Q: What surface does this minibinder cover on its target, the epsilon subunit of Bacillus subtilis RNA polymerase?

A: A largely aromatic patch spanning strands and a helix, bordered by polar residues. All structures and outcomes here are predicted, not measured.

Q: The target sequence is: MIYKVFYQEKADEVPVREKTDSLYIEGVSERDVRTKLKEKKFNIEFITPVDGAFLEYEQQSENFKVLEL

The 92-residue starting binder is: SLKGLSKGERRRVLRRRNRKIARERLAEVIKTATAAIIEITSLINSFASALKSGKISKKEIIREFRNIINATRRLHLYLEVHFKFIYALLSQ

Modelled complex:
Amino acid sequence: MIYKVFYQEKADEVPVREKTDSLYIEGVSERDVRTKLKEKKFNIEFITPVDGAFLEYEQQSENFKVLEL
Amino acid sequence: SLKGLSKGERRRVLRRRNRKIARERLAEVIKTATAAIIEITSLINSFASALKSGKISKKEIIREFRNIINATRRLHLYLEVHFKFIYALLSQ
């Protein structure tokens, strides 16, 4: 299932960016997605599954791309 | 299937489908948002009670405040992403 993940980058020695970014990733659950992203050290703010008509809507964006790890 | 439909007929079929999807999604959004507001209210009340007790540490104060902020942030993002989708459906 595709998940949309909203996050900010974490950096102990770099000013925290206030801008939230998003990405799409394949996973079997929210927990699976968090595990797959663990090494990125993101501050994950919100995760939502994206399927059906919602996925069709999100895919209309030219920037729609599923992250491959 | 939209096969064999005129341009006008296709628009009407898609608009009806989209309105149904939007209505169902809106109901779910209202239910989820209501539950999130109840959770945030509970977190705030618990925090206020702990402060009045005088037994809460500085570390616990920071943690509880961050929990409230994080819950509020999640609700904001939830509403934003789902209302944008609903709005797009209703605008077609």
């Amino acid at each position: 299932m595709i998940y949309k993940v909203f996050y900010q980058e974490k950096a102990d020695e770099v000013p925290v960016r206030e801008k939230t970014d998003s990405l799409y990733i394949e996973g079997v659950s929210e927990r699976d997605v968090r595990t797959k992203l663990k090494e990125k050290k993101f501050n994950i703010e919100f995760i939502t599954p994206v399927d059906g008509a919602f996925l069709e809507y999100e895919q209309q964006s030219e920037n729609f791309k599923v992250l491959e790890l | 299937s939209l096969k064999g439909l005129s341009k006008g007929e296709r628009r009407r079929v898609l608009r009806r489908r989209n309105r149904k999807i939007a209505r169902e999604r809106l109901a779910e959004v209202i239910k989820t948002a209501t539950a999130a507001i109840i959770e945030i209210t509970s977190l705030i009340n618990s925090f206020a009670s702990a402060l009045k007790s005088g037994k809460i540490s500085k570390k616990e104060i920071i943690r509880e405040f961050r929990n409230i902020i994080n819950a509020t942030r999640r609700l904001h993002l939830y509403l934003e992403v789902h209302f944008k989708f609903i709005y797009a459906l209703l605008s077609q």

Where do they meet?

A: Mostly along the binder's second helix, which faces target Phe6, Thr20, Glu45, Phe46, Ala53, Phe54 and Tyr57. Each variant makes substitutions in the best binder so far, the template.

Q: I only have budget for variants that improve binding. Does histidine 76 to glutamate with tyrosine 78 to phenylalanine qualify? On that helix, His76 has no steady contact and Tyr78 rests on target Phe46.

A: It qualifies; predicted binding rises greatly, making this the template. Glu76 forms a salt bridge with target Arg17, possibly offsetting the nearby positive charge of binder Arg73. Phe78 keeps the ring contact without a hydroxyl. Either substitution could be responsible.

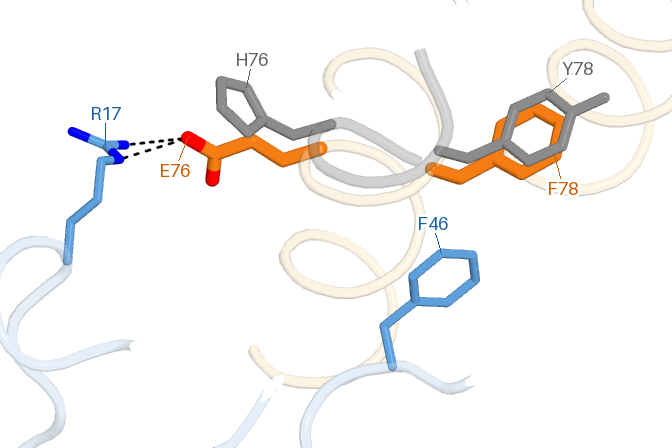
Histidine 76 to glutamate and tyrosine 78 to phenylalanine, old side chains gray and new orange, with target Arg17 and Phe46 blue. Dashes in these pictures mark polar contacts in a single prediction; some don't hold up in repeat predictions, and the text doesn't count them.

Q: Would arginine 73 to tyrosine raise or lower binding? Arg73 lies against target Arg17, hydrogen-bonds to Thr20 and pairs with Glu45.

A: Lower it sharply, the predictions say. Tyr73 still reaches Thr20 and Glu45 but cannot form a salt bridge, and binder Glu76 loses its own. Charge pairing probably matters here.

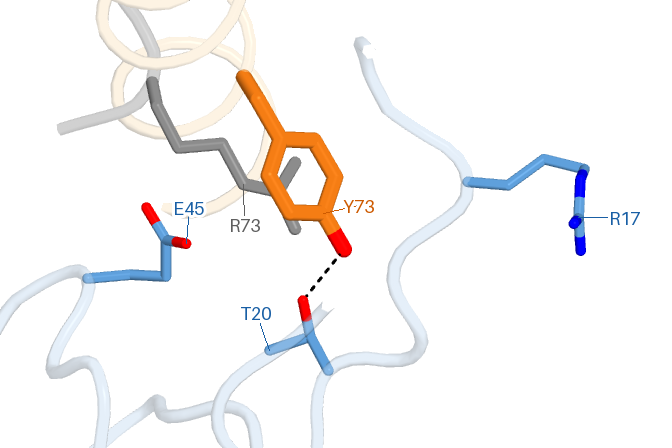
Arginine 73 to tyrosine, with target Arg17, Thr20 and Glu45.

Q: Does arginine 25 to leucine with histidine 82 to tryptophan hold on more tightly? First-helix Arg25 grazes target Phe54, and His82 presses against it.

A: Seemingly not; the modelled grip stays similar. Trp82 keeps that contact and Leu25 has none. Binder Arg17 gains a salt bridge to target Glu56 while binder Glu76 loses its bridge, perhaps an even trade.

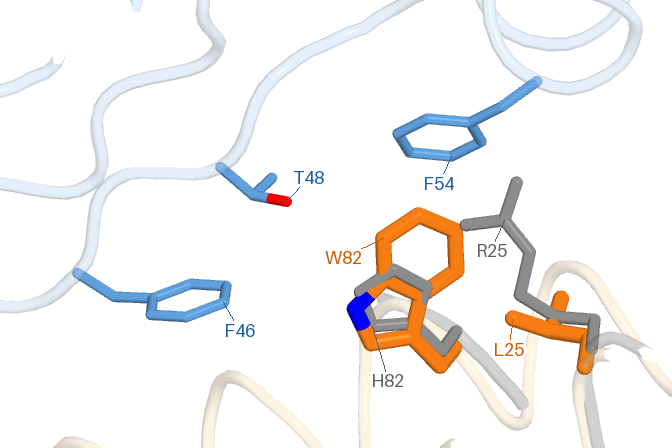
Arginine 25 to leucine and histidine 82 to tryptophan, with target Phe46, Thr48 and Phe54.

Q: Is valine 81 to leucine with histidine 82 to aspartate worth my budget? Both original residues touch target Phe54, and Val81 also meets Phe6.

A: No; predicted binding falls steeply. Leu81 additionally reaches target Lys4, while Asp82 disengages. Extra bulk or a charge beside the aromatic patch could be to blame.

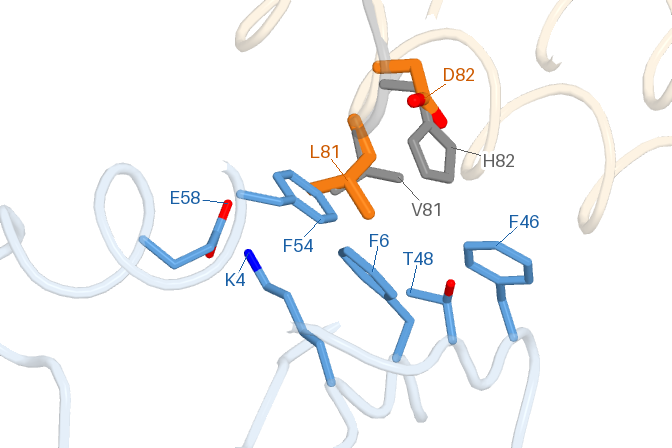
Valine 81 to leucine and histidine 82 to aspartate, with target Lys4, Phe6 and Phe54.

Q: Which way would isoleucine 21 to tryptophan with phenylalanine 85 to valine move binding? First-helix Ile21 brushes target Ala53; Phe85 covers Ala53, Phe54 and Tyr57.

A: Neither way; it is expected to stay about level. Val85 gives up Ala53, while Trp21 covers Ala53 and Phe54, so one ring may compensate for the other.

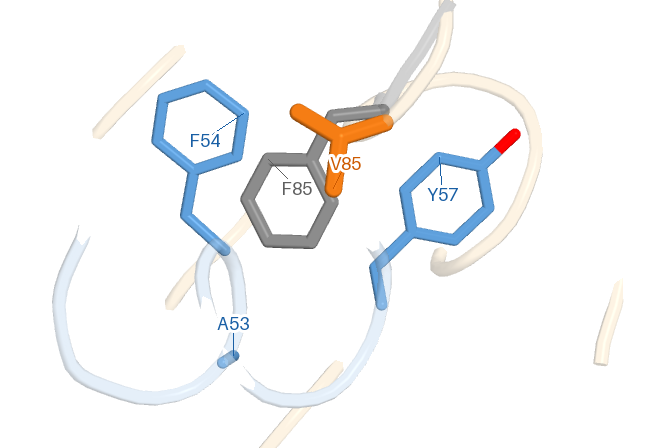
Phenylalanine 85 to valine, with target Ala53, Phe54 and Tyr57.

Q: Does phenylalanine 85 to valine grip better when paired with arginine 74 to isoleucine? Arg74 only skims target Glu45 and Phe46.

A: Seemingly not; the computed grip is far looser than the template's. No reliable bound arrangement emerges, so contacts cannot explain why.

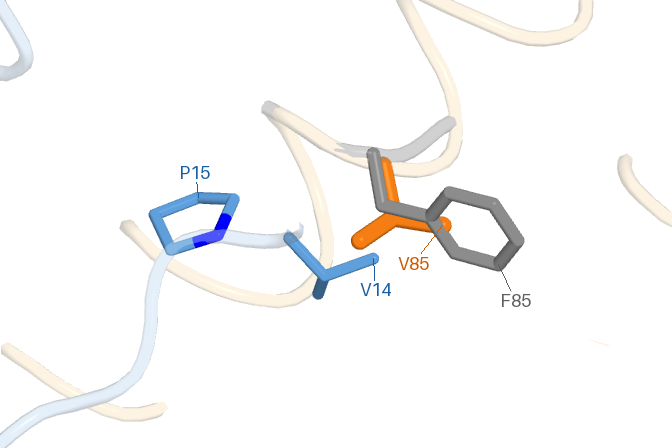
Phenylalanine 85 to valine, the old binder overlaid on the new pose, with target Val14 and Pro15.

Q: Does arginine 74 to alanine with valine 81 to glutamate merit funding? Arg74 sits at the interface's edge, Val81 against target Phe6 and Phe54.

A: It doesn't; predicted binding drops heavily, and the binder's placement is uncertain. Burying a carboxylate against those rings is plausibly costly, though losing Arg74 may contribute.

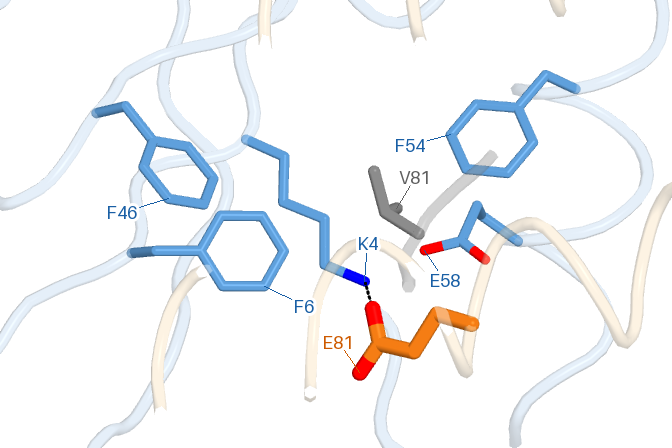
Valine 81 to glutamate, with target Phe6, Phe46 and Phe54.

Q: Would histidine 82 to isoleucine with phenylalanine 85 to tryptophan raise or lower binding? Both template residues lean on target Phe54.

A: Lower it greatly, by prediction. Ile82 retains Phe54, and Trp85 adds target Val50 and a hydrogen bond to Glu58, but the binder shifts and its Glu76 bridge breaks. The new shapes may fit only at the polar border's expense.

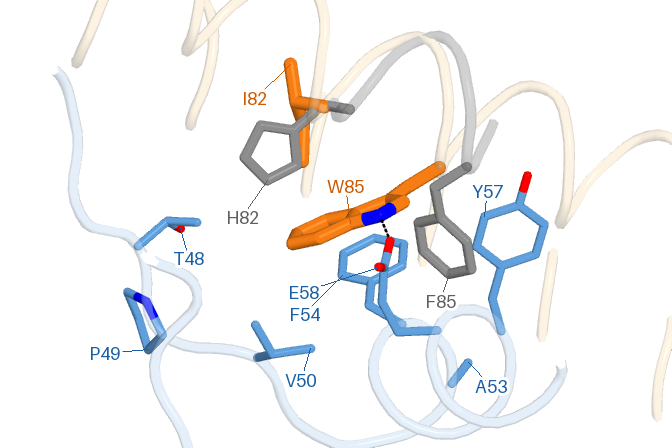
Histidine 82 to isoleucine and phenylalanine 85 to tryptophan, with target Val50, Phe54, Tyr57 and Glu58.

Q: Does arginine 25 to phenylalanine with alanine 48 to lysine tighten the hold? In the first helix, Arg25 brushes target Phe54 and Ala48 has no lasting partner.

A: Apparently not; the modelled hold loosens. Phe25 settles against Phe54 and Lys48 stays unengaged, which leaves the decline unexplained.

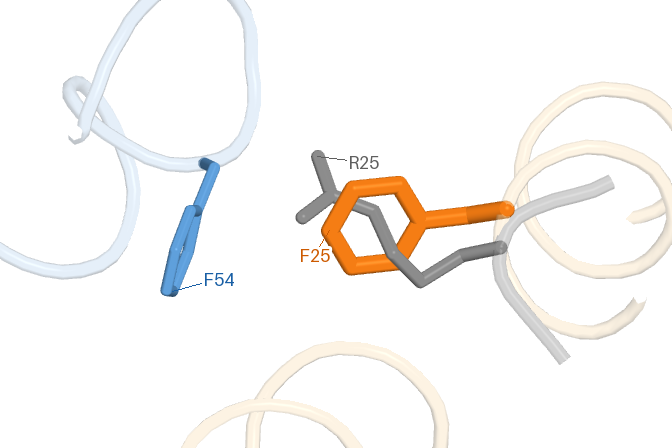
Arginine 25 to phenylalanine, with target Phe54.

Q: Does lysine 84 to leucine make my cut? Lys84 just reaches target Tyr57.

A: It doesn't; predicted binding dips slightly. Leu84 touches Tyr57 just as faintly, so the added hydrophobicity apparently buys no packing.

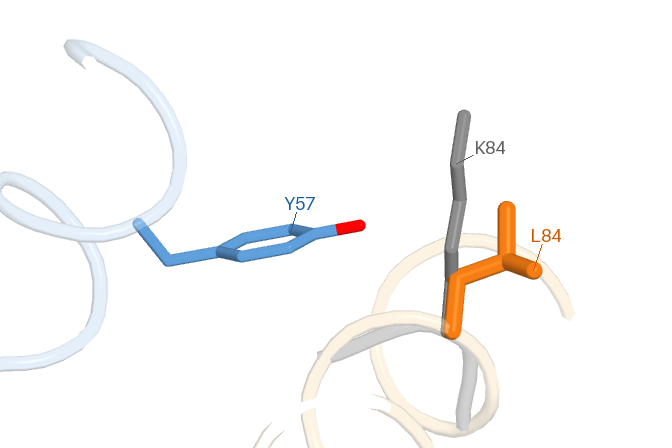
Lysine 84 to leucine, with target Tyr57.

Q: Should binding rise or fall with leucine 77 to arginine and histidine 82 to glutamine? Leu77 nestles against target Phe6, Glu45 and Phe46, His82 against Phe54.

A: A large fall is expected. Arg77 pairs with Glu45, while binder Arg73 loses its bonds to target Glu45 and Thr20. Gln82 makes no steady contact. The arginines may be competing for one partner.

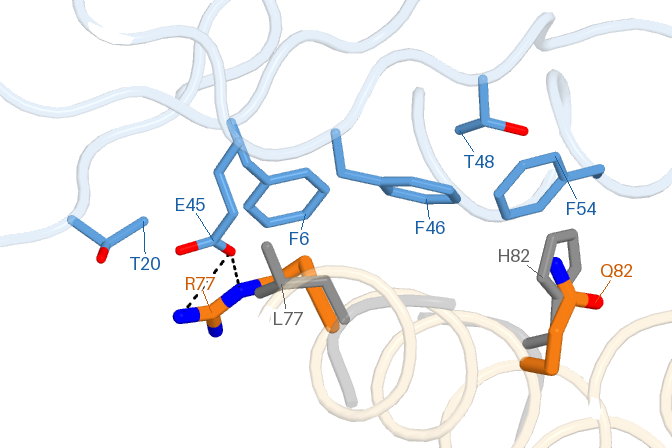
Leucine 77 to arginine and histidine 82 to glutamine, with target Phe6, Thr20, Glu45 and Phe54.

Q: Does arginine 73 to leucine with arginine 74 to tyrosine hold more firmly? Arg73 bonds to target Thr20 and Glu45; Arg74 skims Glu45 and Phe46.

A: Seemingly not; the computed grip weakens greatly. Leu73 meets target Pro15, Arg17 and Glu45, and Tyr74 takes up Phe46 as binder Leu77 loses it. Packing probably cannot replace Arg73's polar bonds, though either substitution may hurt.

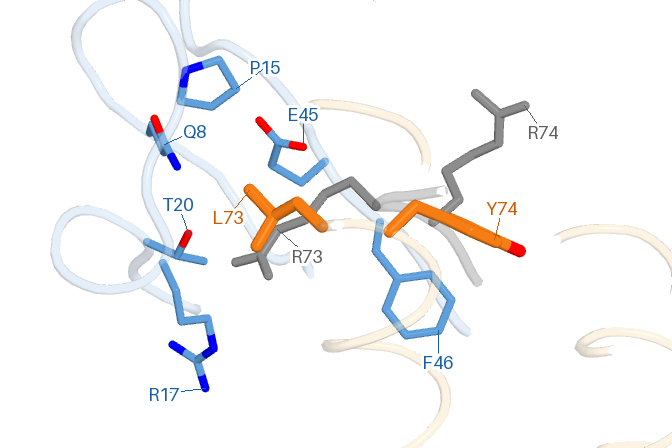
Arginine 73 to leucine and arginine 74 to tyrosine, with target Pro15, Arg17, Glu45 and Phe46.

Q: Does lysine 84 to asparagine qualify for my budget? Again, Lys84 only grazes target Tyr57.

A: It does; predicted binding edges up, and this becomes the template. Asn84 also grazes Tyr57, so the contacts offer no explanation.

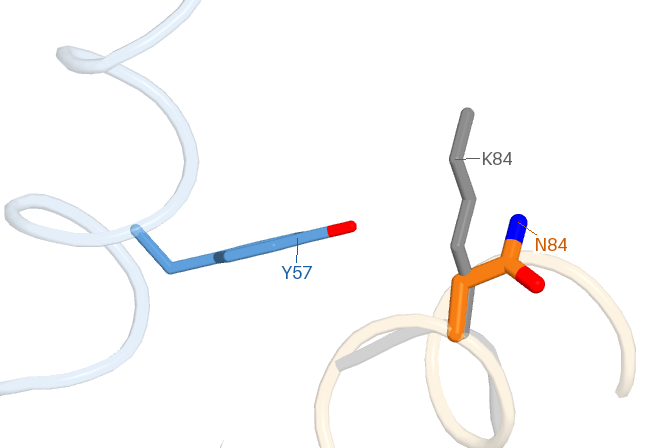
Lysine 84 to asparagine, with target Tyr57.

Q: Would arginine 66 to phenylalanine with histidine 82 to asparagine raise or lower binding? Second-helix Arg66 lightly touches target Glu13, and His82 rests on Phe54.

A: Raise it, the predictions say, so both join the template. Neither new residue has a steady contact, but binder Ile21 closes onto target Ala53. The benefit may be indirect and cannot be assigned to either alone.

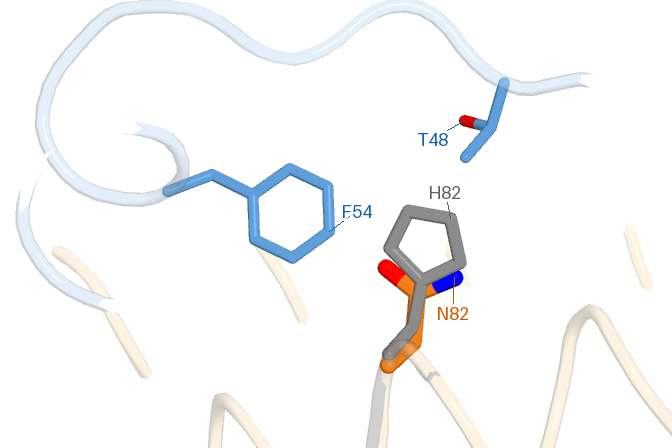
Histidine 82 to asparagine, with target Thr48 and Phe54.

Q: Does leucine 77 to methionine with glutamine 92 to histidine grip more tightly? Leu77 contacts target Phe6, Glu45 and Phe46; Gln92, at the binder's tail, has no stable partner.

A: Seemingly not; the modelled grip is much looser. His92 stays free, Met77 trades Glu45 and Phe46 for target Thr20, and binder Arg73 loses its salt bridge. Leucine's branched shape probably fits better.

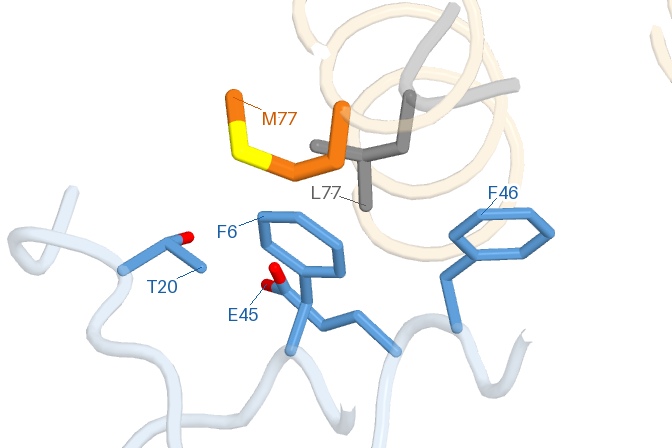
Leucine 77 to methionine, with target Phe6, Thr20, Glu45 and Phe46.

Q: Which design comes out best?

A: The one carrying Phe66, Glu76, Phe78, Asn82 and Asn84. It is predicted to bind far better than the start, with a confidently modelled interface: SLKGLSKGERRRVLRRRNRKIARERLAEVIKTATAAIIEITSLINSFASALKSGKISKKEIIREFFNIINATRRLELFLEVNFNFIYALLSQ

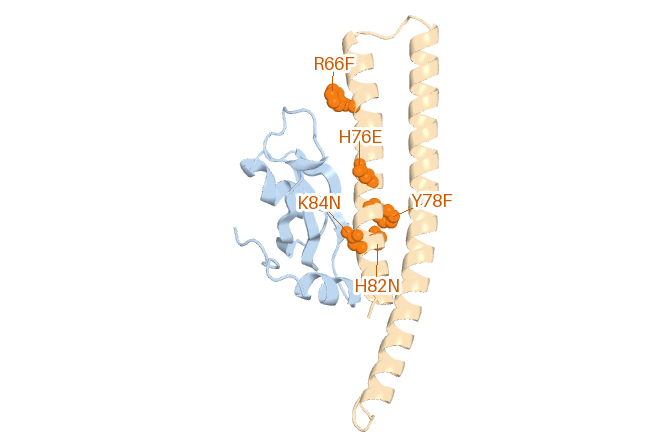
The final complex, target pale blue and binder pale orange, with substituted side chains as orange spheres.

Q: What does this target want from a binder?

A: The predictions favor a hydrophobic helical face over the target's aromatic patch: branched Leu77 and Val81 against target Phe6, Phe78 on target Phe46, and Phe85 across target Ala53, Phe54 and Tyr57. Binder Ile21, Arg25 and Ala88 line the edge. At the polar border they favor complementary charges, with binder Arg73 bonding to target Glu45 and Thr20, and binder Glu76 to target Arg17. Small, neutral asparagine serves at binder positions 82 and 84.

They disfavor replacing Arg73. On the less certain evidence of paired substitutions, they also disfavor changing Arg74 or Leu77, adding charge or bulk at 81, and enlarging Phe85. Extra contacts tend not to pay when existing salt bridges are lost.